Nanobody changes against a YtkA-like domain-containing protein

The target was a YtkA-like domain-containing protein from Actinomycetes.

Target sequence: MKVAGTRYTVTVLPADPVEVWVTSGRVEAVTLAAVMPSMGHARPPVGTVQADVGRFVAEEDMFAMDGVWELSITLSGAQGREVITFSAVIST

Starting nanobody: QVQLQESGGGLVQAGGSLRLSCAVSGITVSKSRMYWYRQAPGKQRELVAIILSNGETIYADSAKGRFTISRDNTKNTVYLQMDNLKPEDTAVYYCNALYKYGSYWGQGTQVTVSS

Backbone model:
Amino acid sequence: MKVAGTRYTVTVLPADPVEVWVTSGRVEAVTLAAVMPSMGHARPPVGTVQADVGRFVAEEDMFAMDGVWELSITLSGAQGREVITFSAVIST
Amino acid sequence: QVQLQESGGGLVQAGGSLRLSCAVSGITVSKSRMYWYRQAPGKQRELVAIILSNGETIYADSAKGRFTISRDNTKNTVYLQMDNLKPEDTAVYYCNALYKYGSYWGQGTQVTVSS
């Protein structure tokens, strides 16, 4: 799933563990957040590990159930900090 | 102990086909996210294909239409069928597994495509 902000473009794999592939821009750190709008709860942000150049993998599961989730990706890098937010349908 | 062992590499003429295998022990392929990567001399390692635990597949643009990732869960083995091979496909091919947040790599198998 490709999503773009003003500074960074990423491909996101929205399944546990969530992966973020940075396709535009140089990124040093990625933090993930998710909320299920129907439940109204945001979980604490999840850190990532850079498993390969530009490939960031979540350190813990993010999705407790199937449904529509709103994901937020916080990217920090040479071009500054940006948050990209989008909705995804999650099935386990 | 987790072990990934690639096989099936070799020398092939352009336009030919190869099937790579990755035999896995210590973790369950059907519960893992499985990857094929490749690395040509002097280049960064690059993604080729992914098979998710639910069986969905994702391909890099360079592999679409020519390569097929698959698995046999009863043999705990992942495959990469490579068709219409080109000299630029020459690389060491690596199997990678992501299981429960652990990442495991095989030692690689050499694929050489001659013109």

None of these binders was made or assayed, so every structure and effect on binding is a computed prediction.

The first candidate made the binder changes p.Leu52Asp/p.Ser103Asp (numbered sequentially along the chain), and predicted binding was stronger. In CDR3, Ser103 had made no lasting contact, whereas Asp103 formed a salt bridge with target Arg55. In CDR2, Asp52 only grazed target Leu13, against which the leucine had packed. Binder Tyr37 gained contact with target Trp21, while binder Arg33 lost its packing on target Pro17 and a hydrogen bond to the target Asp16 backbone. The new charge pair probably outweighed the losses, although neither change was tried alone. This candidate became the incumbent, the design on which further changes were made.

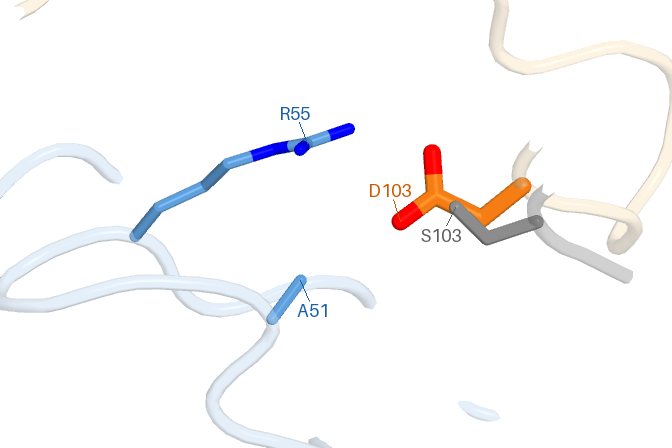
The p.Ser103Asp change, with the old side chain in gray, the new one in orange, and target Ala51 and Arg55 in blue. Dashes in these pictures mark polar contacts in a single prediction; a bond that most other predictions lack is treated as absent in the text.

With p.Asp52Asn/p.Leu98Phe, predicted binding was much weaker than the incumbent's. Binder Asp52 had lightly touched target Leu13, and Leu98 in CDR3 had rested on target Pro17. The candidate could not be placed reliably on the target, so its contacts were unknown. A phenyl ring may have fitted poorly in the leucine's space.

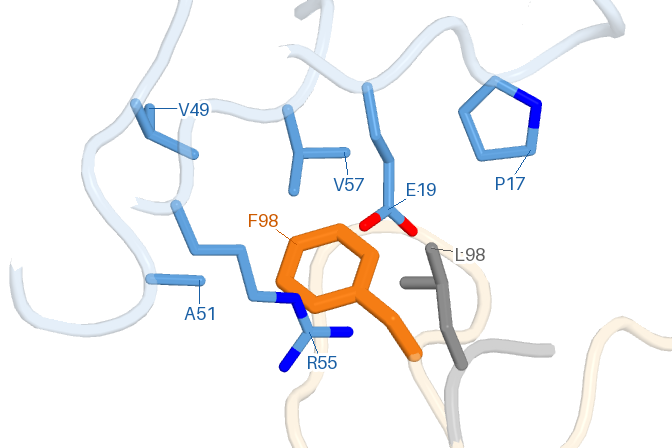
The p.Leu98Phe change with target Pro17, Glu19, Val49, Ala51, Arg55 and Val57.

The pair p.Tyr35Lys/p.Asp52Ala also made predicted binding much weaker. Tyr35 in CDR1 had packed against and hydrogen-bonded to both target Glu19 and Arg55, while binder Asp52 had made little contact. No dependable complex emerged. Lysine could in principle pair with the glutamate, but it may have been repelled by the neighboring arginine.

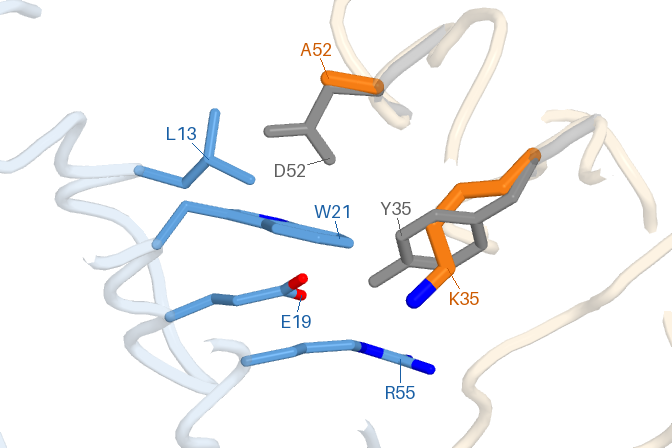
The p.Tyr35Lys/p.Asp52Ala candidate overlaid on the incumbent's pose, with target Leu13, Glu19, Trp21 and Arg55.

For p.Tyr35Ser/p.Tyr101Lys, predicted binding was far weaker, and the binder's position was uncertain. Tyr101 in CDR3 had lain against target Pro17, Glu59, Glu60 and Asp61, hydrogen-bonding to Asp61 and to the backbone of the last two. Lysine's charge might seem suited to that acidic loop, but the candidate gave up two well-connected aromatic rings at once, which probably mattered more.

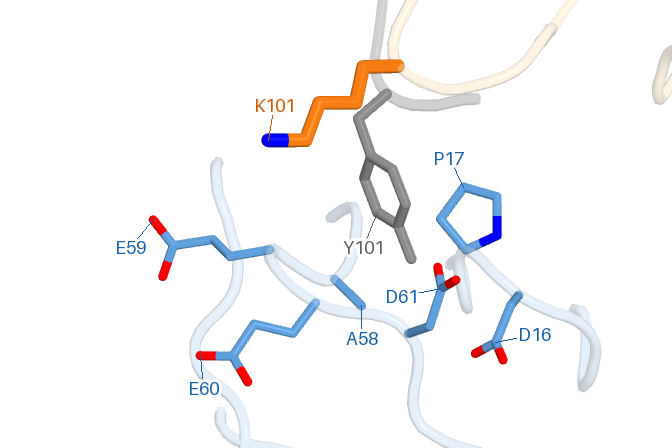
The p.Tyr101Lys change beside target Asp16, Pro17 and Ala58 through Asp61.

The next candidate, p.Leu98Ile/p.Tyr101Phe, had much weaker predicted binding and no reliable bound arrangement. Both original side chains had touched target Pro17. Phenylalanine kept the ring but lacked the hydroxyl for hydrogen bonding to the target's acidic loop, and isoleucine branched closer to the backbone than leucine. Either difference could have been responsible.

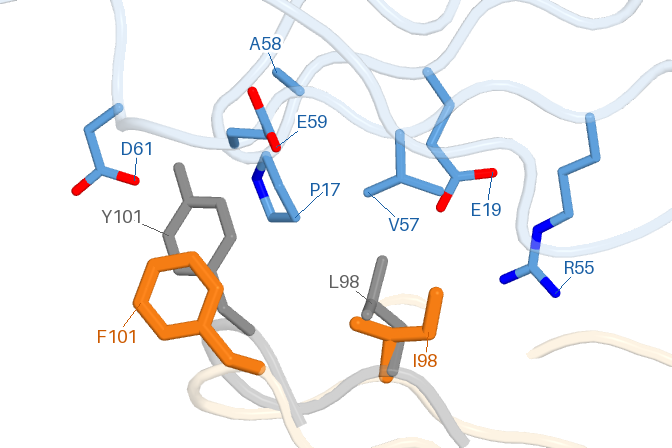
The p.Leu98Ile/p.Tyr101Phe changes with target Pro17, Glu19, Arg55, Val57, Ala58, Glu59 and Asp61.

Combining p.Asp52Glu/p.Tyr101Phe likewise left predicted binding far weaker, with no trustworthy model of the complex. Glutamate kept the charge at binder position 52, which had only brushed target Leu13. Suspicion therefore fell again on the missing tyrosine hydroxyl, though the longer acid could not be excluded.

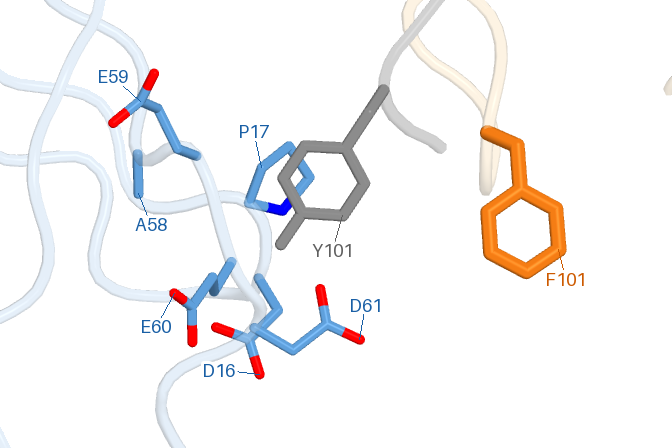
The p.Tyr101Phe change near target Asp16, Pro17 and Ala58 through Asp61.

With p.Tyr35His/p.Ile58Val, predicted binding was stronger, and both changes entered the incumbent. Binder His35 kept the hydrogen bond and packing with target Glu19 but gave up those with Arg55. In CDR2, Ile58 had packed on target Leu13, whereas Val58 only skimmed it and target Thr11. Binder Ile50 now reached target Leu13, and binder Leu98 reached target Val57. The smaller side chains may have let their neighbors settle closer to the target's strands.

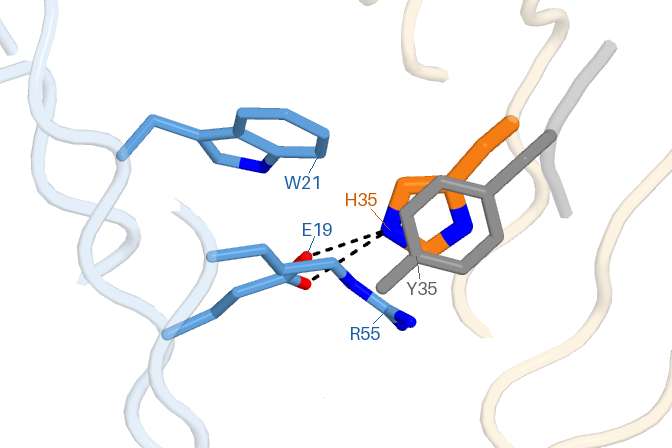
The p.Tyr35His change with target Glu19, Trp21 and Arg55.

The changes p.Tyr101Ala/p.Asp103Leu gave much weaker predicted binding than the new incumbent. They removed the ring and hydroxyl that had engaged the target's acidic loop, along with the charge that had paired with target Arg55. Losing both CDR3 attachments plausibly explained why no convincing complex was found.

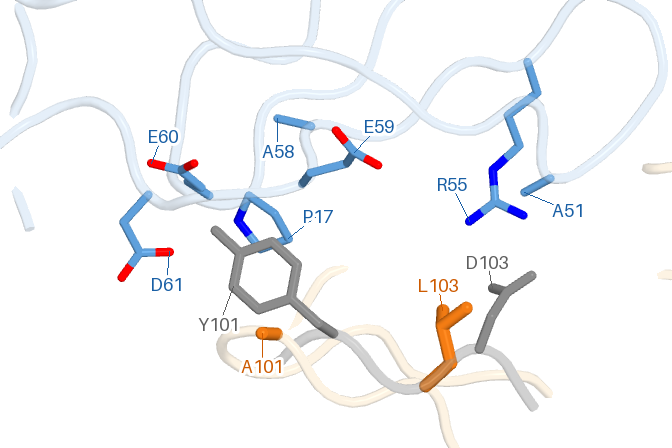
The p.Tyr101Ala/p.Asp103Leu changes with target Pro17, Ala51, Arg55 and Ala58 through Asp61.

After p.Leu98Tyr/p.Asp103Tyr, predicted binding was far weaker, and the new contacts could not be established. Binder Leu98 had packed on target Pro17 and Val57, and binder Asp103 had paired with target Arg55. Tyrosine could not supply that salt bridge, and two large rings may have crowded the site.

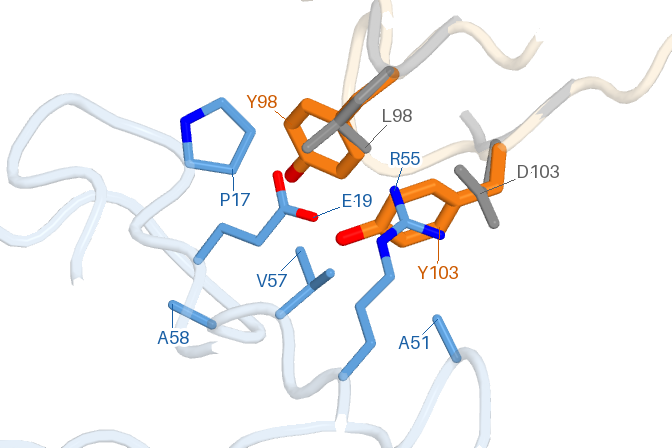
The p.Leu98Tyr/p.Asp103Tyr candidate superimposed on the incumbent's pose, with target Pro17, Glu19, Ala51, Arg55, Val57 and Ala58.

The candidate p.Asp52Asn/p.Tyr101Asn showed much weaker predicted binding. Binder Asn52 packed on target Leu13, which the aspartate had only grazed, but binder Asn101 held none of the tyrosine's contacts. Elsewhere, binder Arg33 gained packing on target Pro17 and binder Ile50 lost target Leu13. Asparagine can form hydrogen bonds, but it was probably too short to stand in for Tyr101.

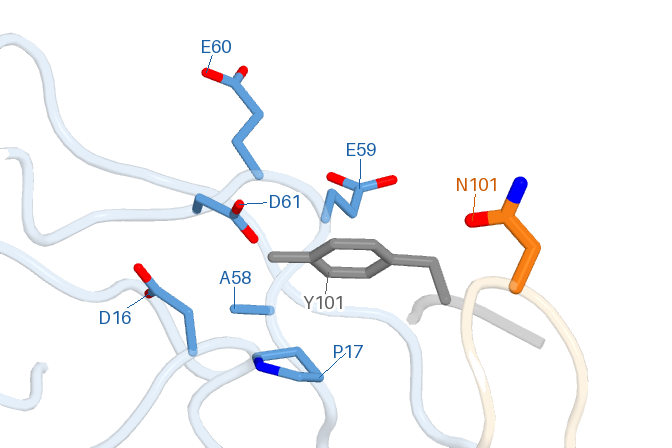
The p.Tyr101Asn change beside target Asp16, Pro17 and Ala58 through Asp61.

Introducing p.Arg33Ser/p.Asn96Gly weakened predicted binding greatly and left the binding mode unresolved. Arg33 in CDR1 had formed a salt bridge with target Glu19, packed on it and Leu13, and hydrogen-bonded to the target backbone at Ala15 and Pro17. Asn96 in CDR3 had hydrogen-bonded to target Arg55. Serine's lack of reach and charge was the likelier cause, though glycine may also have loosened CDR3.

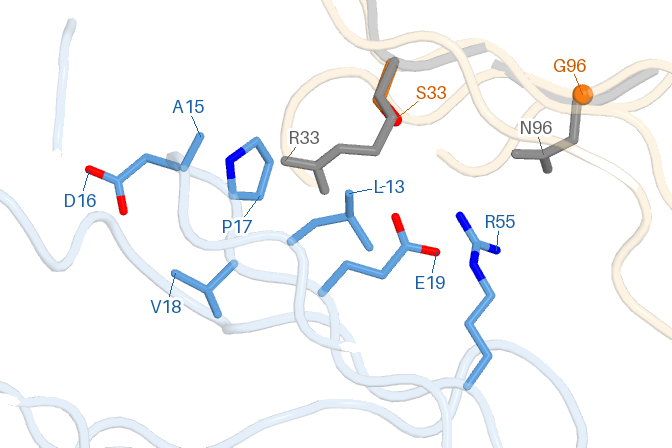
The p.Arg33Ser/p.Asn96Gly candidate laid over the incumbent's pose, with target Leu13, Ala15 through Glu19, and Arg55.

For p.Glu56Leu/p.Gly102Lys, predicted binding was stronger, and the candidate became the incumbent. Neither position 56 in CDR2 nor 102 in CDR3 touched the target consistently, before or after. Binder Ile50 gained packing on target Trp21, and binder Asn96 lost its hydrogen bond to target Arg55. These contacts did not explain the gain, although a more positive binder might have suited this acidic surface.

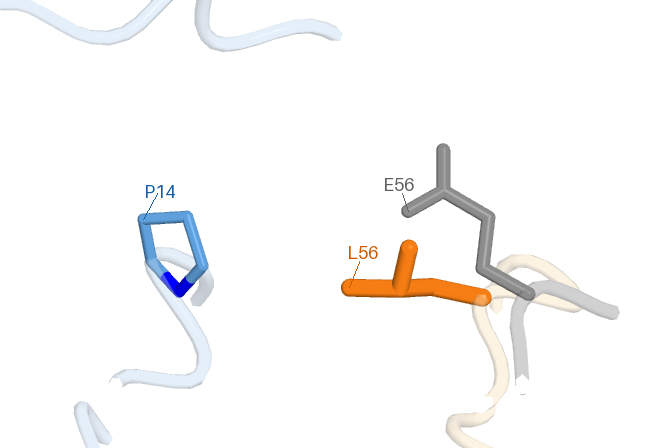
The p.Glu56Leu change with target Pro14.

The pair p.Arg33Ile/p.Tyr101Phe made predicted binding much weaker. Binder Ile33 packed on target Ala15 and Glu19, without the arginine's salt bridge or backbone hydrogen bonds. Binder Phe101 still lay against target Pro17 and Ala58 through Asp61, but formed no hydrogen bonds. Framework Gln44 also lost contact with target Val53. Packing alone apparently could not replace the polar interactions.

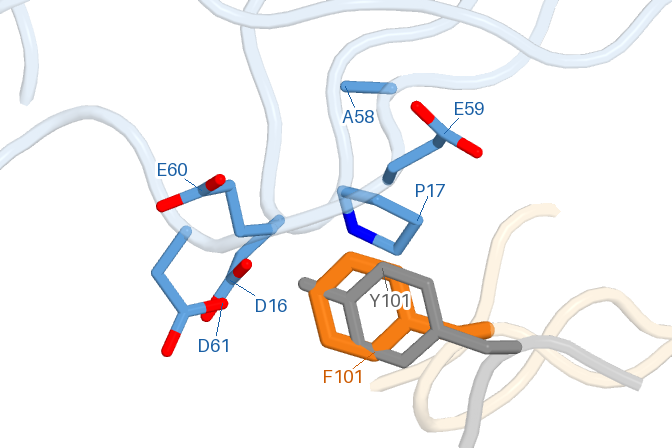
The p.Tyr101Phe change with target Asp16, Pro17 and Ala58 through Asp61.

With p.His35Thr/p.Asn54Tyr, predicted binding was far weaker. Binder Thr35 lost the histidine's hydrogen bond and packing with target Glu19, presumably because it was too short. In CDR2, Tyr54 reached target Thr92, whereas the asparagine had had no regular partner, but that added contact did not rescue the pair.

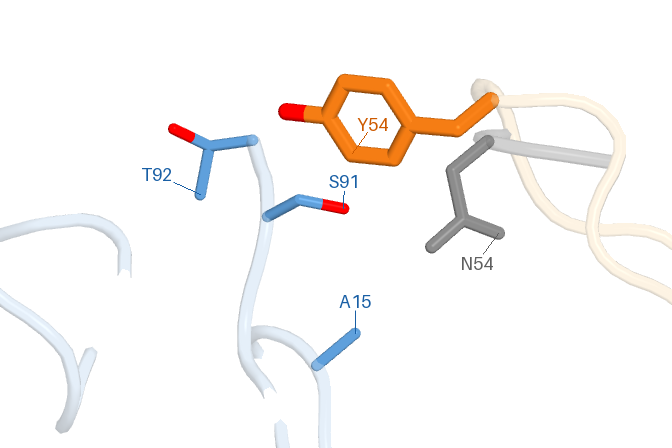
The p.Asn54Tyr change near target Ala15, Ser91 and Thr92.

The changes p.Val29Ala/p.Asn96Ser strengthened predicted binding and were carried forward. Position 29 in CDR1 made no sustained target contact with either side chain, and binder Ser96 gave up the asparagine's faint touch on target Arg55. The contacts offered no reason for the improvement, but the result showed that Asn96 was dispensable in this model.

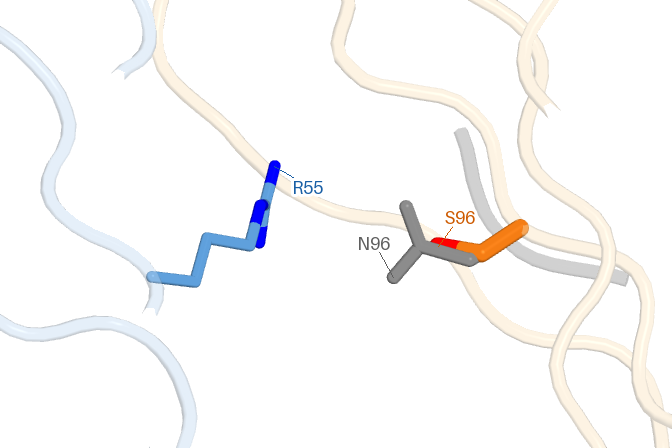
The p.Asn96Ser change with target Arg55.

Next came p.Leu98Asn/p.Asp103Ser, whose predicted binding was much weaker, with no credible placement on the target. The incumbent's Leu98 had packed on target Pro17, and its Asp103 had bridged to target Arg55. Small, neutral polar side chains probably replaced neither the hydrophobic contact nor the charge pair.

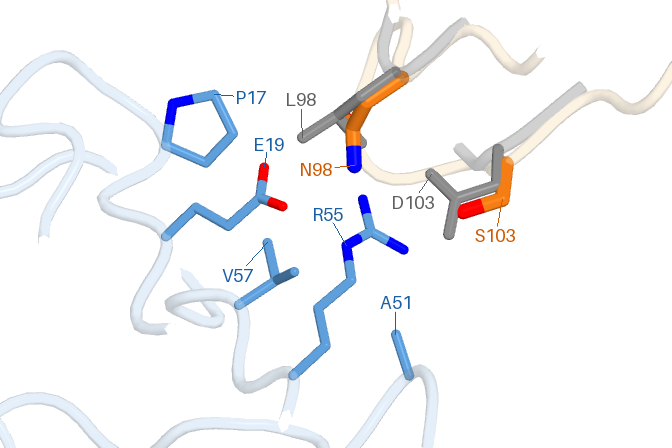
The p.Leu98Asn/p.Asp103Ser candidate overlaid on the incumbent's pose, with target Pro17, Glu19, Ala51, Arg55 and Val57.

For p.Arg33Gln/p.Asp103Glu, predicted binding was again far weaker, and the complex was too uncertain to interpret. Glutamine lacked the charge behind binder Arg33's salt bridge to target Glu19. Glutamate kept the charge that had paired with target Arg55, making the arginine's loss the more probable cause, although the acid's extra length might also have mattered.

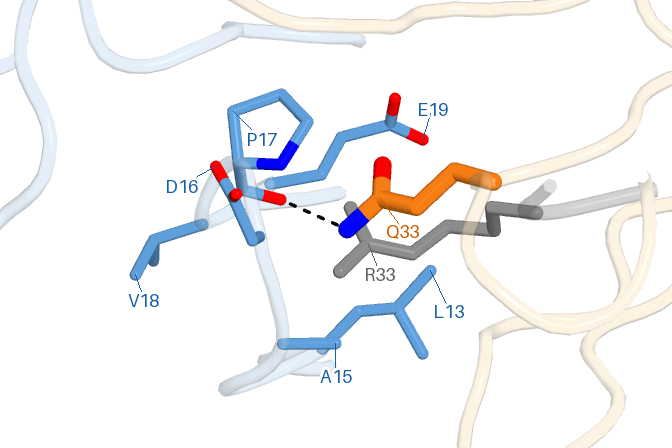
The p.Arg33Gln change beside target Leu13 and Ala15 through Glu19.

The candidate p.Arg33Leu/p.Ile50Arg had much weaker predicted binding and no well-defined bound position. It removed binder Arg33's polar network and put a charge where binder Ile50 had packed on target Leu13. An arginine at this other position evidently did not compensate, and may have been ill suited to the hydrophobic contact.

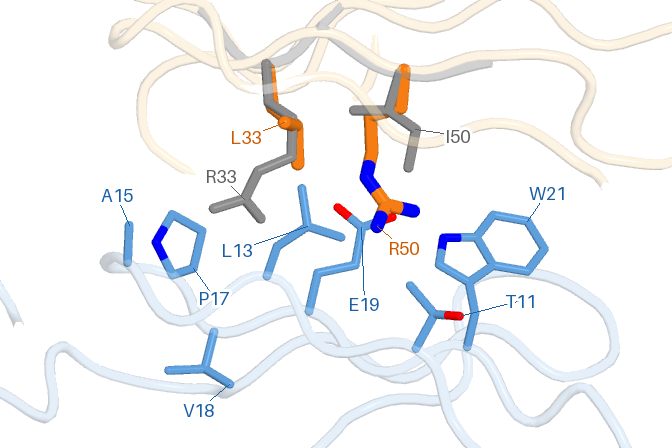
The p.Arg33Leu/p.Ile50Arg candidate superimposed on the incumbent's pose, with target Thr11, Leu13, Ala15, Pro17 through Glu19, and Trp21.

With p.Val58Ile/p.Tyr101Val, predicted binding was weaker, and the incumbent stayed. Binder Ile58 packed on target Thr11 and Leu13 as the valine had. Binder Val101 kept target Pro17 but lost the packing and hydrogen bonds along the acidic loop. Binder Leu98 gained target Val57, while binder Asp52 lost target Leu13. The drop was milder than for other candidates replacing Tyr101, suggesting that their accompanying changes may have shared the blame.

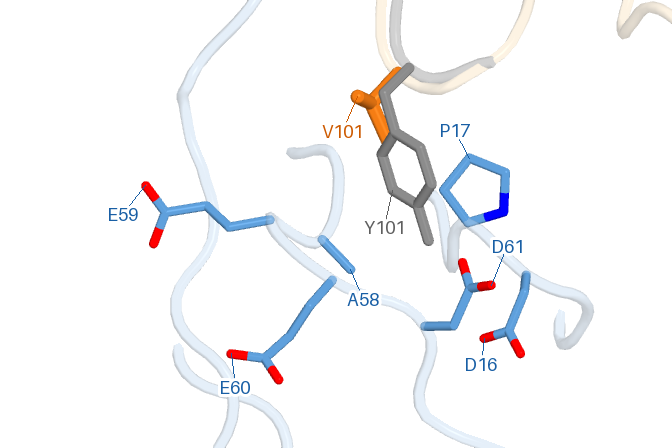
The p.Tyr101Val change near target Asp16, Pro17 and Ala58 through Asp61.

The best design overall carried p.Val29Ala/p.Tyr35His/p.Leu52Asp/p.Glu56Leu/p.Ile58Val/p.Asn96Ser/p.Gly102Lys/p.Ser103Asp. Its predicted binding was much stronger than the starting nanobody's, and its interface was modelled with confidence.

Final sequence: QVQLQESGGGLVQAGGSLRLSCAVSGITASKSRMHWYRQAPGKQRELVAIIDSNGLTVYADSAKGRFTISRDNTKNTVYLQMDNLKPEDTAVYYCSALYKYKDYWGQGTQVTVSS

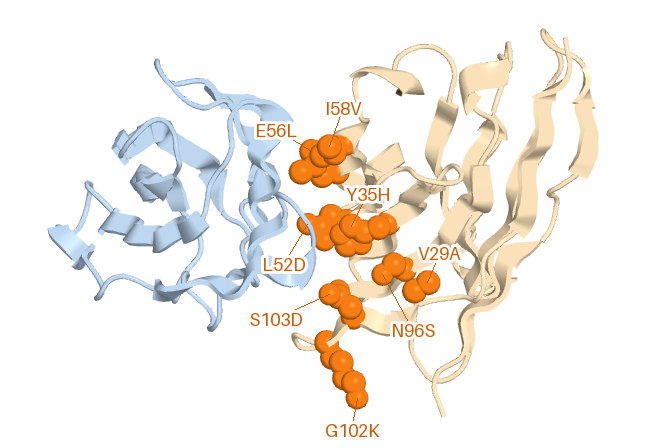
The whole final complex, with the target in pale blue, the binder in pale orange, and side chains differing from the start as orange spheres.

The predictions favored a binder that met the target's charged residues with polar side chains of suitable reach. These were arginine at binder position 33 for target Glu19 and the nearby loop backbone, histidine at 35 (or, earlier, tyrosine) to hydrogen-bond to the same glutamate, and aspartate at 103 for target Arg55. At binder position 101 they favored tyrosine, which combined packing on target Pro17, Glu59 and Glu60 with hydrogen bonds to target Asp61.

Around these, the predictions favored modest aliphatic side chains: binder Leu98 on target Pro17, and binder Ile50 and Val58 on target Leu13. The framework contributed too, with Tyr37 and Leu47 on target Trp21, Gln44 on target Val53, and salt bridges from binder Arg45 to target Asp52 and from binder Asp61 to target Lys2. Binder positions with little or no contact (29, 52, 56, 96 and 102) left room for change.

The predictions disfavored every candidate that replaced binder Arg33, Leu98, Tyr101 or Asp103, even conservatively, and those with lysine, serine or threonine at 35. Because all changes came in pairs, these preferences for individual positions remained inferences.